A nanobody against a GPW/gp25 family protein

Our target is a GPW/gp25 family protein from Paracoccaceae: MTGLSRLTARAIDPDRHLAQSIVDILTTPRGSRVMRRDYGSDLPELIDAPLNGETVVDVFAATAEALDAWEPRLRLRRVEIGAAAAGTMSLVLTGEVGGHPGSFEVSL

And this is the nanobody we start with: EVQLVESGGGLVQAGGSLRLSCAASGSTVSIKYIGWYRQAPGKQRVVVASISDDGSITYSNSVKGRFTISRDNAKNTVYLQMNSLKPEDTAVYYCWLLNGYTTAYWGQGTQVTVSS

A model of the two together, with the target as the first chain:
Amino acid sequence: MTGLSRLTARAIDPDRHLAQSIVDILTTPRGSRVMRRDYGSDLPELIDAPLNGETVVDVFAATAEALDAWEPRLRLRRVEIGAAAAGTMSLVLTGEVGGHPGSFEVSL
Amino acid sequence: EVQLVESGGGLVQAGGSLRLSCAASGSTVSIKYIGWYRQAPGKQRVVVASISDDGSITYSNSVKGRFTISRDNAKNTVYLQMNSLKPEDTAVYYCWLLNGYTTAYWGQGTQVTVSS
């Protein structure tokens, strides 16, 4: 089952350190770390709400803002919603890592 | 696949103006939002302005009254008119769009530098 590593992007990209950082950033609620209160993303709060036209824009914006802030090695070019159901969502991230194409799937 | 091409960036004195353009091409089935993010050196990318498919416009508070976003649907192009520019507006400006409600794209960016 390609691309189905639950909390890693290993099947999509062999760089495990980068994939782990991306997953950690996107799944860590902002304000949850005592020593780094701005670390993480708003995604955990956003995925608990119904997905519709307004909320999906917020999901894409929160993804870009968090990765730009905390994972500058990835230049994000594309985000696609891969799967979504009540309380679950996956994102497929595509961009450039060191000038080369990279792709990551993140389950939230 | 969608490609976004930004243009119009450059060096301008504080108080000056620039107009950015972003042309979208490729497999655009339904553009729901199109607009601009910016990223200052060493900082995160933040939303500047966007237009939805129904014509609704959103601006960040830092640019309201100074920047104007518009689009030409026949050309799939969005514009950002930037007036009364300040040094804190210095950033790489990225075009972005939402194709349907499932896929977002960002371009490679255009540099805007505002000097005194």

The site combines a helical face of the target, including V56, V57, F60 and A61, with a strand running from R75 to I81. The nanobody's CDR3 lies along that strand, where T102, A104 and the adjoining framework residue W106 make backbone-to-backbone hydrogen bonds with target I81, V79 and R77, respectively. Binder L98 and A104 rest on target F60, and binder R45 forms a salt bridge with target D68.

Every structure and outcome here is a prediction, and none is a measurement. Residues are numbered sequentially along each chain, without an antibody numbering scheme. Each step mutates the best nanobody so far, the incumbent, and is compared with it.

1. We begin with Y33K, L98F, T103A and Y105I together. On the target, the old residues touch V57, F60, the R78 and E80 pair, and R78, respectively. The set is predicted to be deleterious, so we keep the starting design. F98 spreads across target V57, F60 and A61, and I105 stays against R78, but K33 has no stable partner and A103 only grazes the target. Lost packing or crowding by the new ring could be responsible; this step cannot separate them.

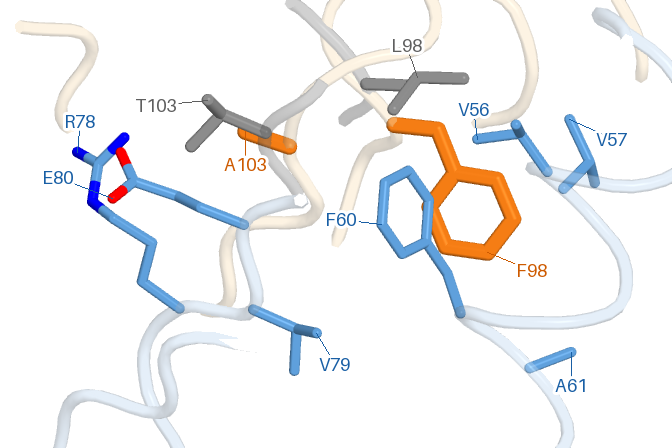
T103A and L98F, with old side chains in gray, new ones in orange, and target residues, including V57, F60, R78 and E80, in blue. Here and below, any dashes link polar atoms that lie close in one sampled model; the description keeps to bonds found in a majority of the models.

2. T103Y replaces a threonine that lies against target R78 and E80. The prediction is strongly deleterious, and the mutation is dropped. No reliable binding pose emerges, so we can only suspect that a large ring fits poorly between those long, charged side chains.

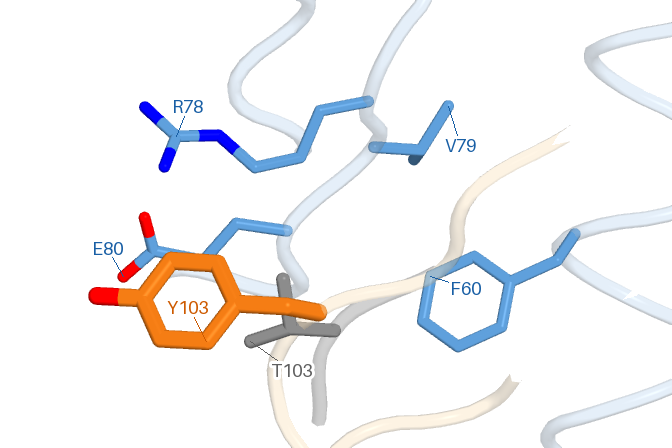
T103Y beside target F60, R78, V79 and E80.

3. Now take L98Y, at the leucine resting on target F60. It is predicted to be neutral, and the incumbent stays. The tyrosine reaches target V56 and V57 as well as F60, and binder T102 gains packing against target I81, but binder Y101 loses target G53 and V56. The gains and losses may simply cancel.

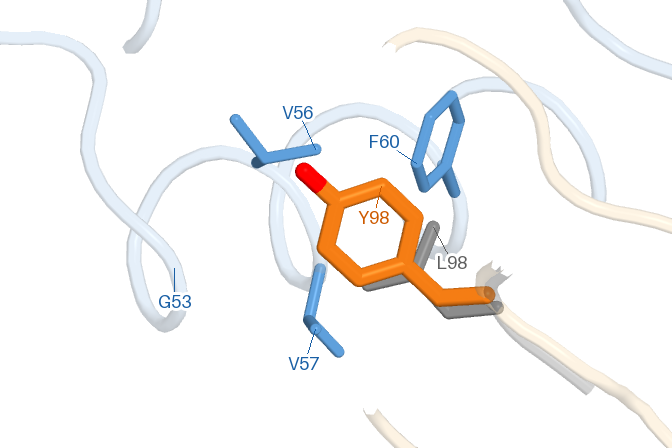
L98Y with target G53, V56, V57 and F60.

4. Y101F removes the hydroxyl from a ring that touches target G53 and V56. This too comes out neutral in the prediction and is left behind. Phenylalanine retains only the G53 contact, suggesting that neither the hydroxyl nor this ring's contact with V56 contributes much.

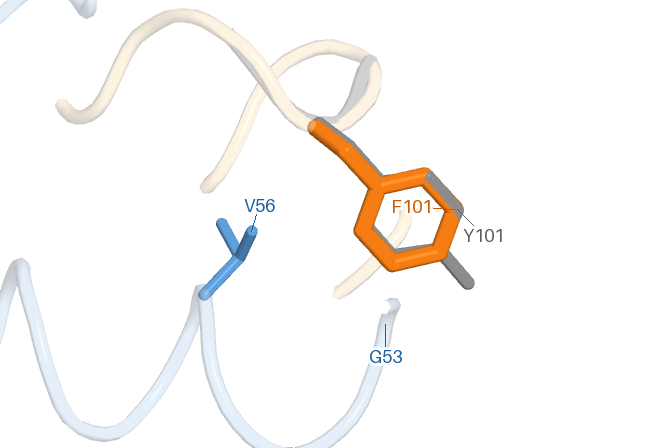
Y101F next to target G53 and V56.

5. Y33K and Y105I return as a pair, replacing tyrosines that touch target V57 and R78, respectively. The predicted effect is neutral, so both tyrosines remain. K33 finds no lasting contact, and I105 just brushes target R77 and R78. Since this pair is tolerated, the loss in step 1 probably involves L98F, T103A or both.

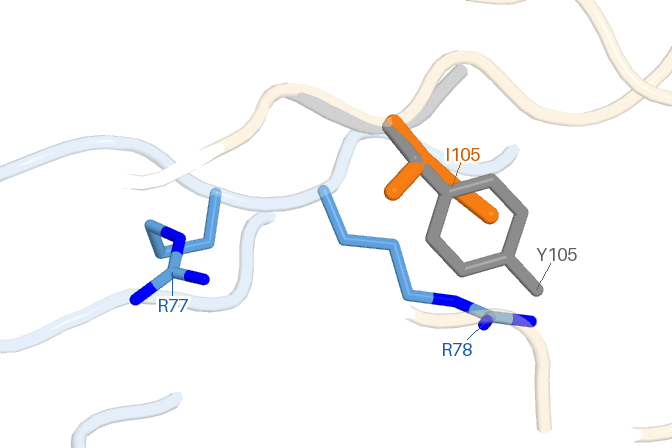
Y105I alongside target R77 and R78.

6. With Y33G, the CDR1 side chain that leans on target V57 disappears entirely. The change is predicted to be neutral and is not adopted. Glycine makes no stable contact, and packing is also lost between binder Q44, R45 and W106 and target A69, D68 and R77, respectively. Apparently the interface depends little on these contacts.

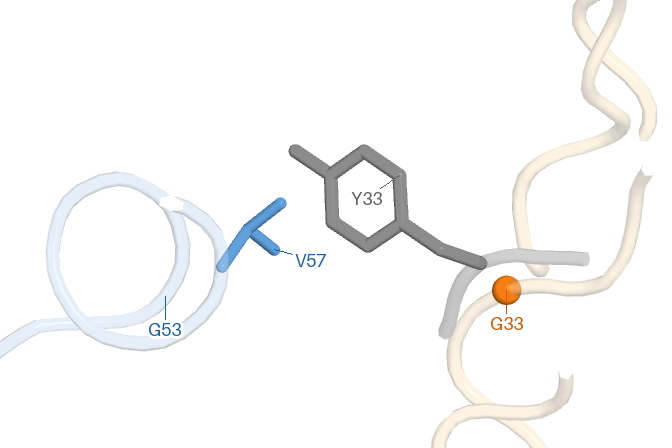
Y33G near target G53 and V57.

7. Next come Y101I and T103I, where the tyrosine touches target G53 and V56, and the threonine target R78 and E80. The pair is predicted to be beneficial and gives us a new incumbent. I101 sits against target V56, while I103 keeps both of threonine's partners. Nearby, binder Y105 gains a hydrogen bond to target R78, and binder W106 now meets target F60. Isoleucine is hydrophobic and favors an extended backbone, so it may help seat CDR3 along the strand, though we cannot credit either mutation alone.

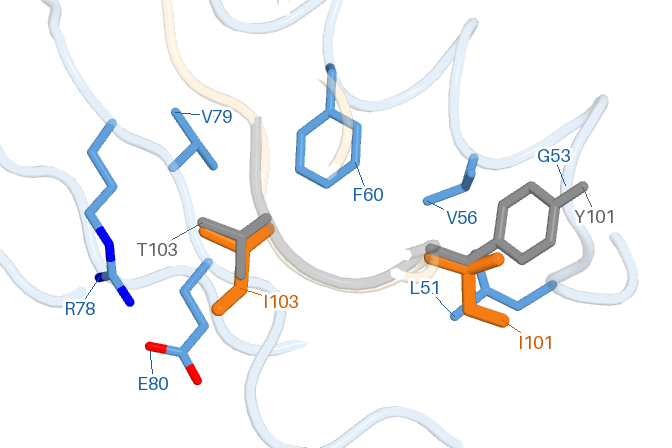
Y101I and T103I among target G53, V56, F60, R78 and E80.

8. At the base of CDR3, W96M replaces a tryptophan that contacts target V57 in the incumbent. The prediction is beneficial, and we carry methionine forward. It keeps the V57 contact, while binder R45 gains packing against target E65 and binder W106 loses it against target V79. A slimmer, flexible side chain plausibly lets the surfaces settle together while still covering the valine.

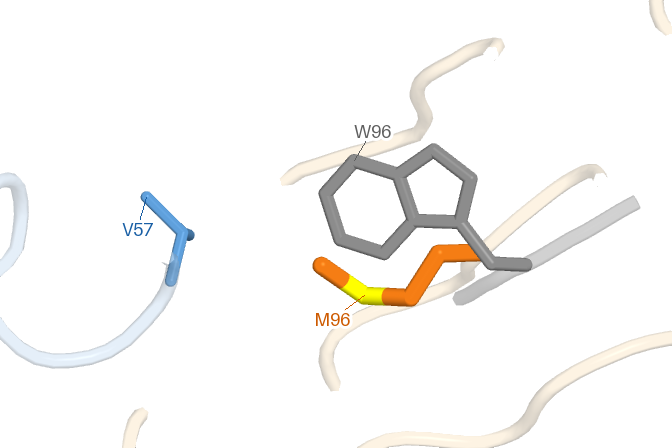
W96M facing target V57.

9. L98D puts a carboxylate in place of the leucine on target F60. This is predicted to be strongly deleterious, and leucine stays. The variant has no dependable pose. Given that tyrosine is tolerated here, the likely problem is the cost of burying a charge against a hydrophobic patch.

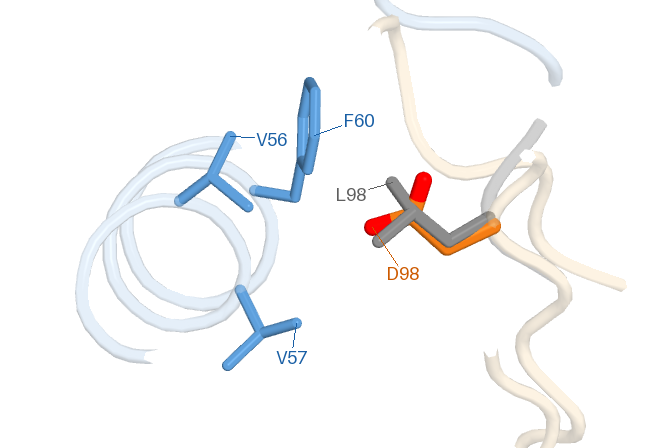
L98D overlaid on the incumbent's pose, with target V56, V57 and F60.

10. We now combine S30R and I101N. S30 has no regular partner, and I101 at this point only skims target V56, F60 and I81. The result is predicted to be neutral, leaving the incumbent in place. R30 likewise makes no persistent contact, and N101 lightly touches the same target residues plus G53. Position 101 seems peripheral enough to accept a polar side chain.

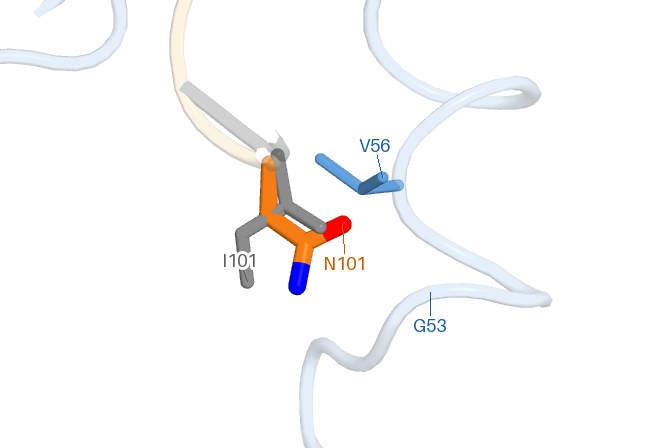
I101N beside target G53 and V56.

11. Y105P replaces a tyrosine that both lies against target R78 and hydrogen-bonds to it. Here the prediction is strongly deleterious, so we keep the tyrosine. There is no trustworthy pose to inspect. Isoleucine is tolerated in step 5, which points toward the backbone: proline probably distorts the stretch between binder A104 and W106, both of which pair with the target strand.

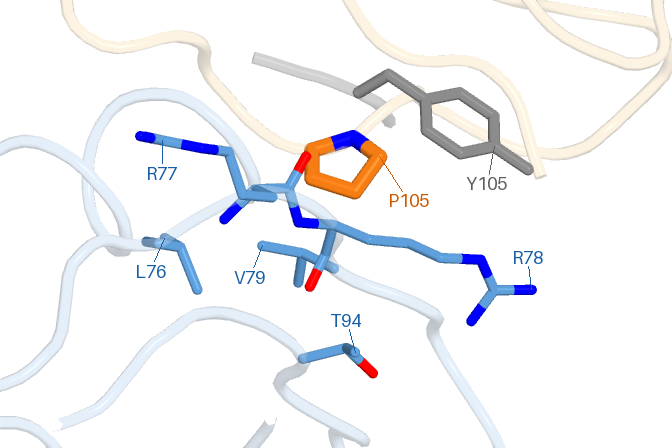
Y105P placed on the incumbent's pose, near target L76, R77, R78 and V79.

12. M96F and A104V change the methionine on target V57 and the alanine that touches target F60 and pairs with the V79 backbone. Together they are predicted to be strongly deleterious and are discarded. No convincing pose results. Position 96 has already accommodated tryptophan, so crowding at 104 is the likelier explanation, but the mutations are not tested separately.

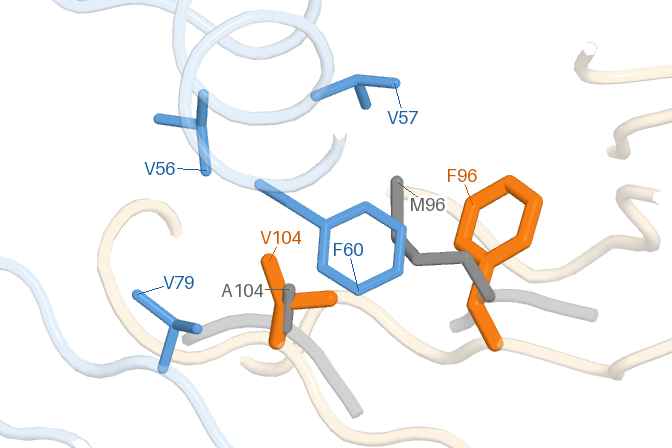
A104V and M96F with target V56, V57, F60 and V79.

13. Consider M96Q with T102W. The methionine contacts target V57, and the threonine bonds through its backbone to target I81. The predicted effect is strongly deleterious, and the incumbent stands. With the pose uncertain, we cannot tell whether the cause is a polar amide beside the valine, a bulky indole disturbing strand pairing, or both.

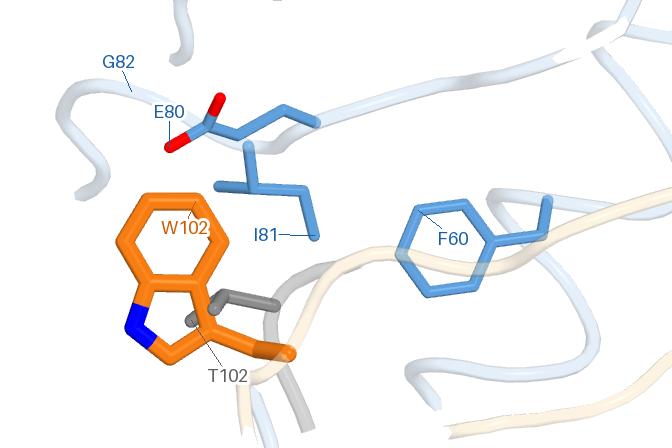
T102W superimposed on the incumbent's pose, with target F60, E80, I81 and G82.

14. I103T restores threonine where isoleucine lies against target R78 and E80. The reversal is predicted to be neutral, so I103 is retained. Threonine keeps the R78 contact and gives up E80. Both residues branch at the beta carbon and suit strands, and that shared shape may matter more than hydrophobicity.

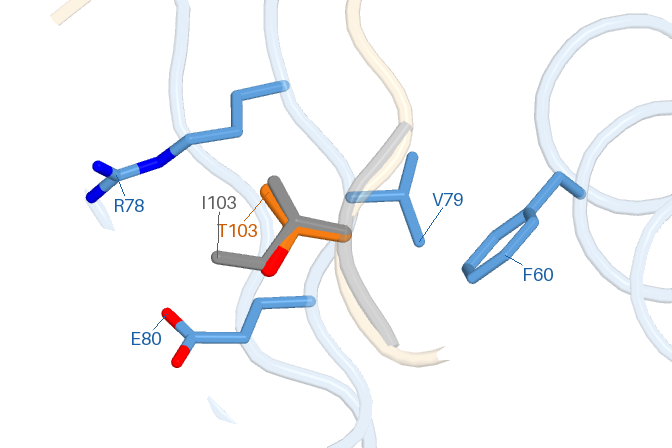
I103T against target F60, R78, V79 and E80.

15. M96D introduces aspartate where methionine meets target V57. It is predicted to be strongly deleterious and goes no further. The binder cannot be placed with confidence. As at position 98, a short, charged side chain would probably shed water without finding a polar partner in return.

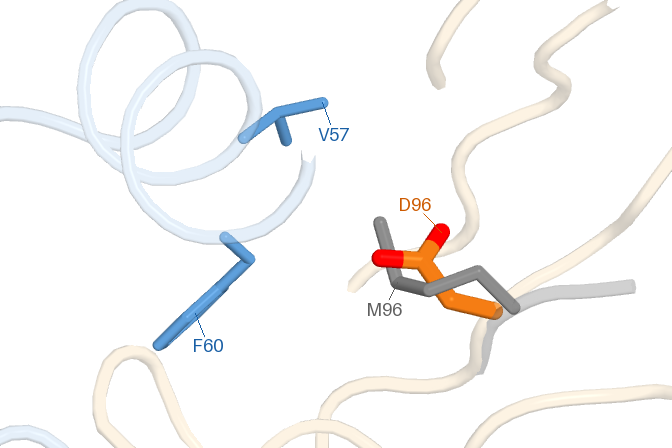
M96D near target V57 and F60.

16. Y33M is paired with A104F, altering the tyrosine on target V57 and the alanine that meets target F60 and the V79 backbone. The prediction is strongly deleterious, and neither is kept. Yet both new residues preserve those contacts. Binder L98 and W106 gain target V56 and V79, while binder Y37 and R45 lose target A61 and E65. These contacts do not readily explain so large a loss. Since position 33 tolerates other changes, strain from the ring at 104 is a reasonable guess.

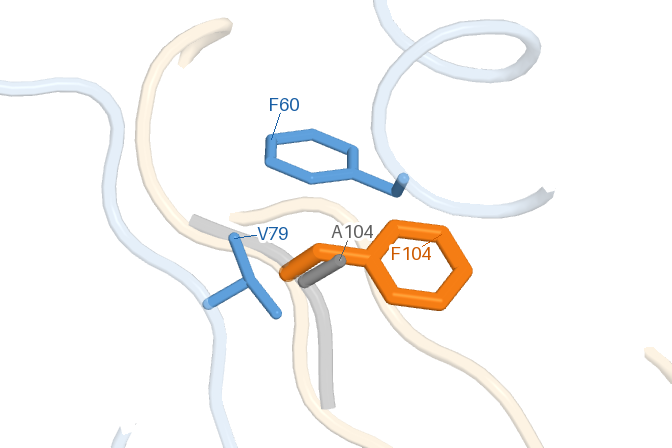
A104F next to target F60 and V79.

17. Now I101G accompanies I103T. I101 lightly contacts target V56, F60 and I81, while I103 rests on target R78 and E80. This pair is predicted to be deleterious, so both isoleucines stay. G101 only grazes target V56, and T103 keeps R78. Because I103T alone is neutral, glycine is implicated, at least in this combination, perhaps because it makes the loop too flexible.

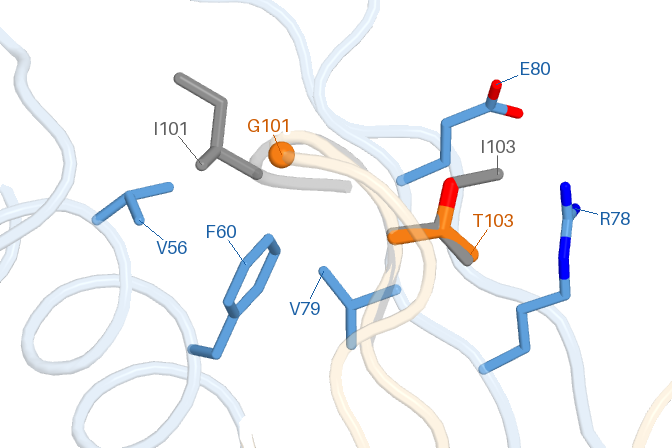
I101G and I103T with target V56, F60, R78, V79 and E80.

18. A104T changes only the alanine that sits on target F60 and bonds to the V79 backbone. The predicted outcome is strongly deleterious, and alanine remains. Although no reliable pose is available, this step isolates position 104. Together with the valine and phenylalanine variants, it suggests there is little room for more than a methyl group.

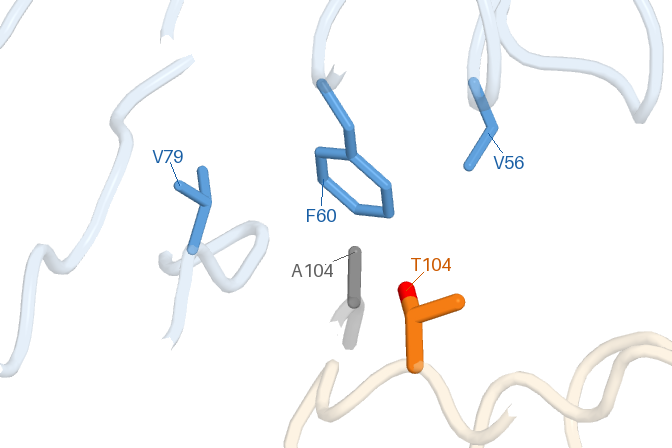
A104T beside target V56, F60 and V79.

19. N99E, G100S, I101N and T102E rewrite the turn of CDR3. N99 and G100 have no stable partners, I101 skims target V56, F60 and I81, and T102 pairs with the I81 backbone. The set is predicted to be beneficial and becomes the incumbent. E99 and S100 still make no lasting contact, N101 settles against target V56, and E102 preserves the backbone bond. The local contacts explain little, though a better loop shape is possible. I101N is neutral alongside S30R, so the other mutations probably contribute, but none is isolated.

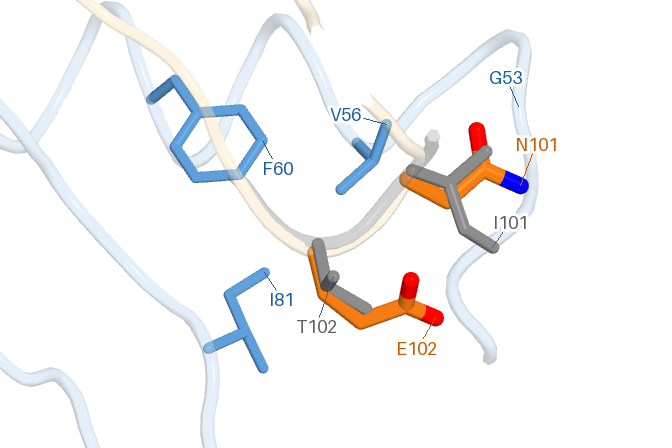
T102E and I101N with target G53, V56, F60 and I81.

That brings us to the best design overall: EVQLVESGGGLVQAGGSLRLSCAASGSTVSIKYIGWYRQAPGKQRVVVASISDDGSITYSNSVKGRFTISRDNAKNTVYLQMNSLKPEDTAVYYCMLLESNEIAYWGQGTQVTVSS

It carries W96M, N99E, G100S, Y101N, T102E and T103I, which together are predicted to be strongly beneficial relative to the start. Its interface is modelled with confidence, and the unmutated framework plays a broad part. Binder E1 forms salt bridges with target R77 and R78, binder Q39, Q44 and R45 gather around target E65, and binder Q44 and Y94 hydrogen-bond to target D42 and D68, respectively.

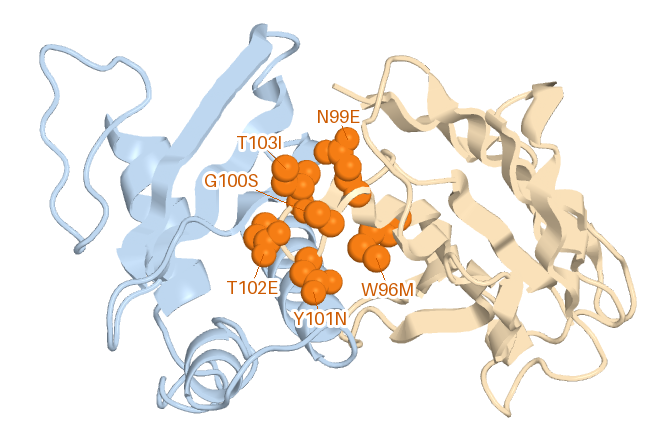
The whole final complex, with the target in pale blue, the binder in pale orange, and side chains that differ from the start as orange spheres.

So what does this target want? The predictions favor a binder that pairs with its strand, using the backbones of positions 102, 104 and 106 against target I81, V79 and R77. Along that stretch they favor alanine at 104 and a beta-branched isoleucine or threonine at 103, with Y105 against target R78 and W106 over target F60, A61 and A64. Threonine and glutamate both support the backbone bond at 102.

Against the hydrophobic helical face, they favor methionine at binder position 96 for target V57 and leucine at 98 for target F60, with tyrosine tolerated at 98. Binder positions 30 and 33 look permissive, and 101 accepts aromatic, aliphatic or polar side chains.

The predictions argue against aspartate at 96 or 98, tyrosine at 103, proline at 105 and enlarging alanine 104. Glycine at 101, glutamine at 96 and tryptophan at 102 also deserve caution, although each appears only alongside another mutation.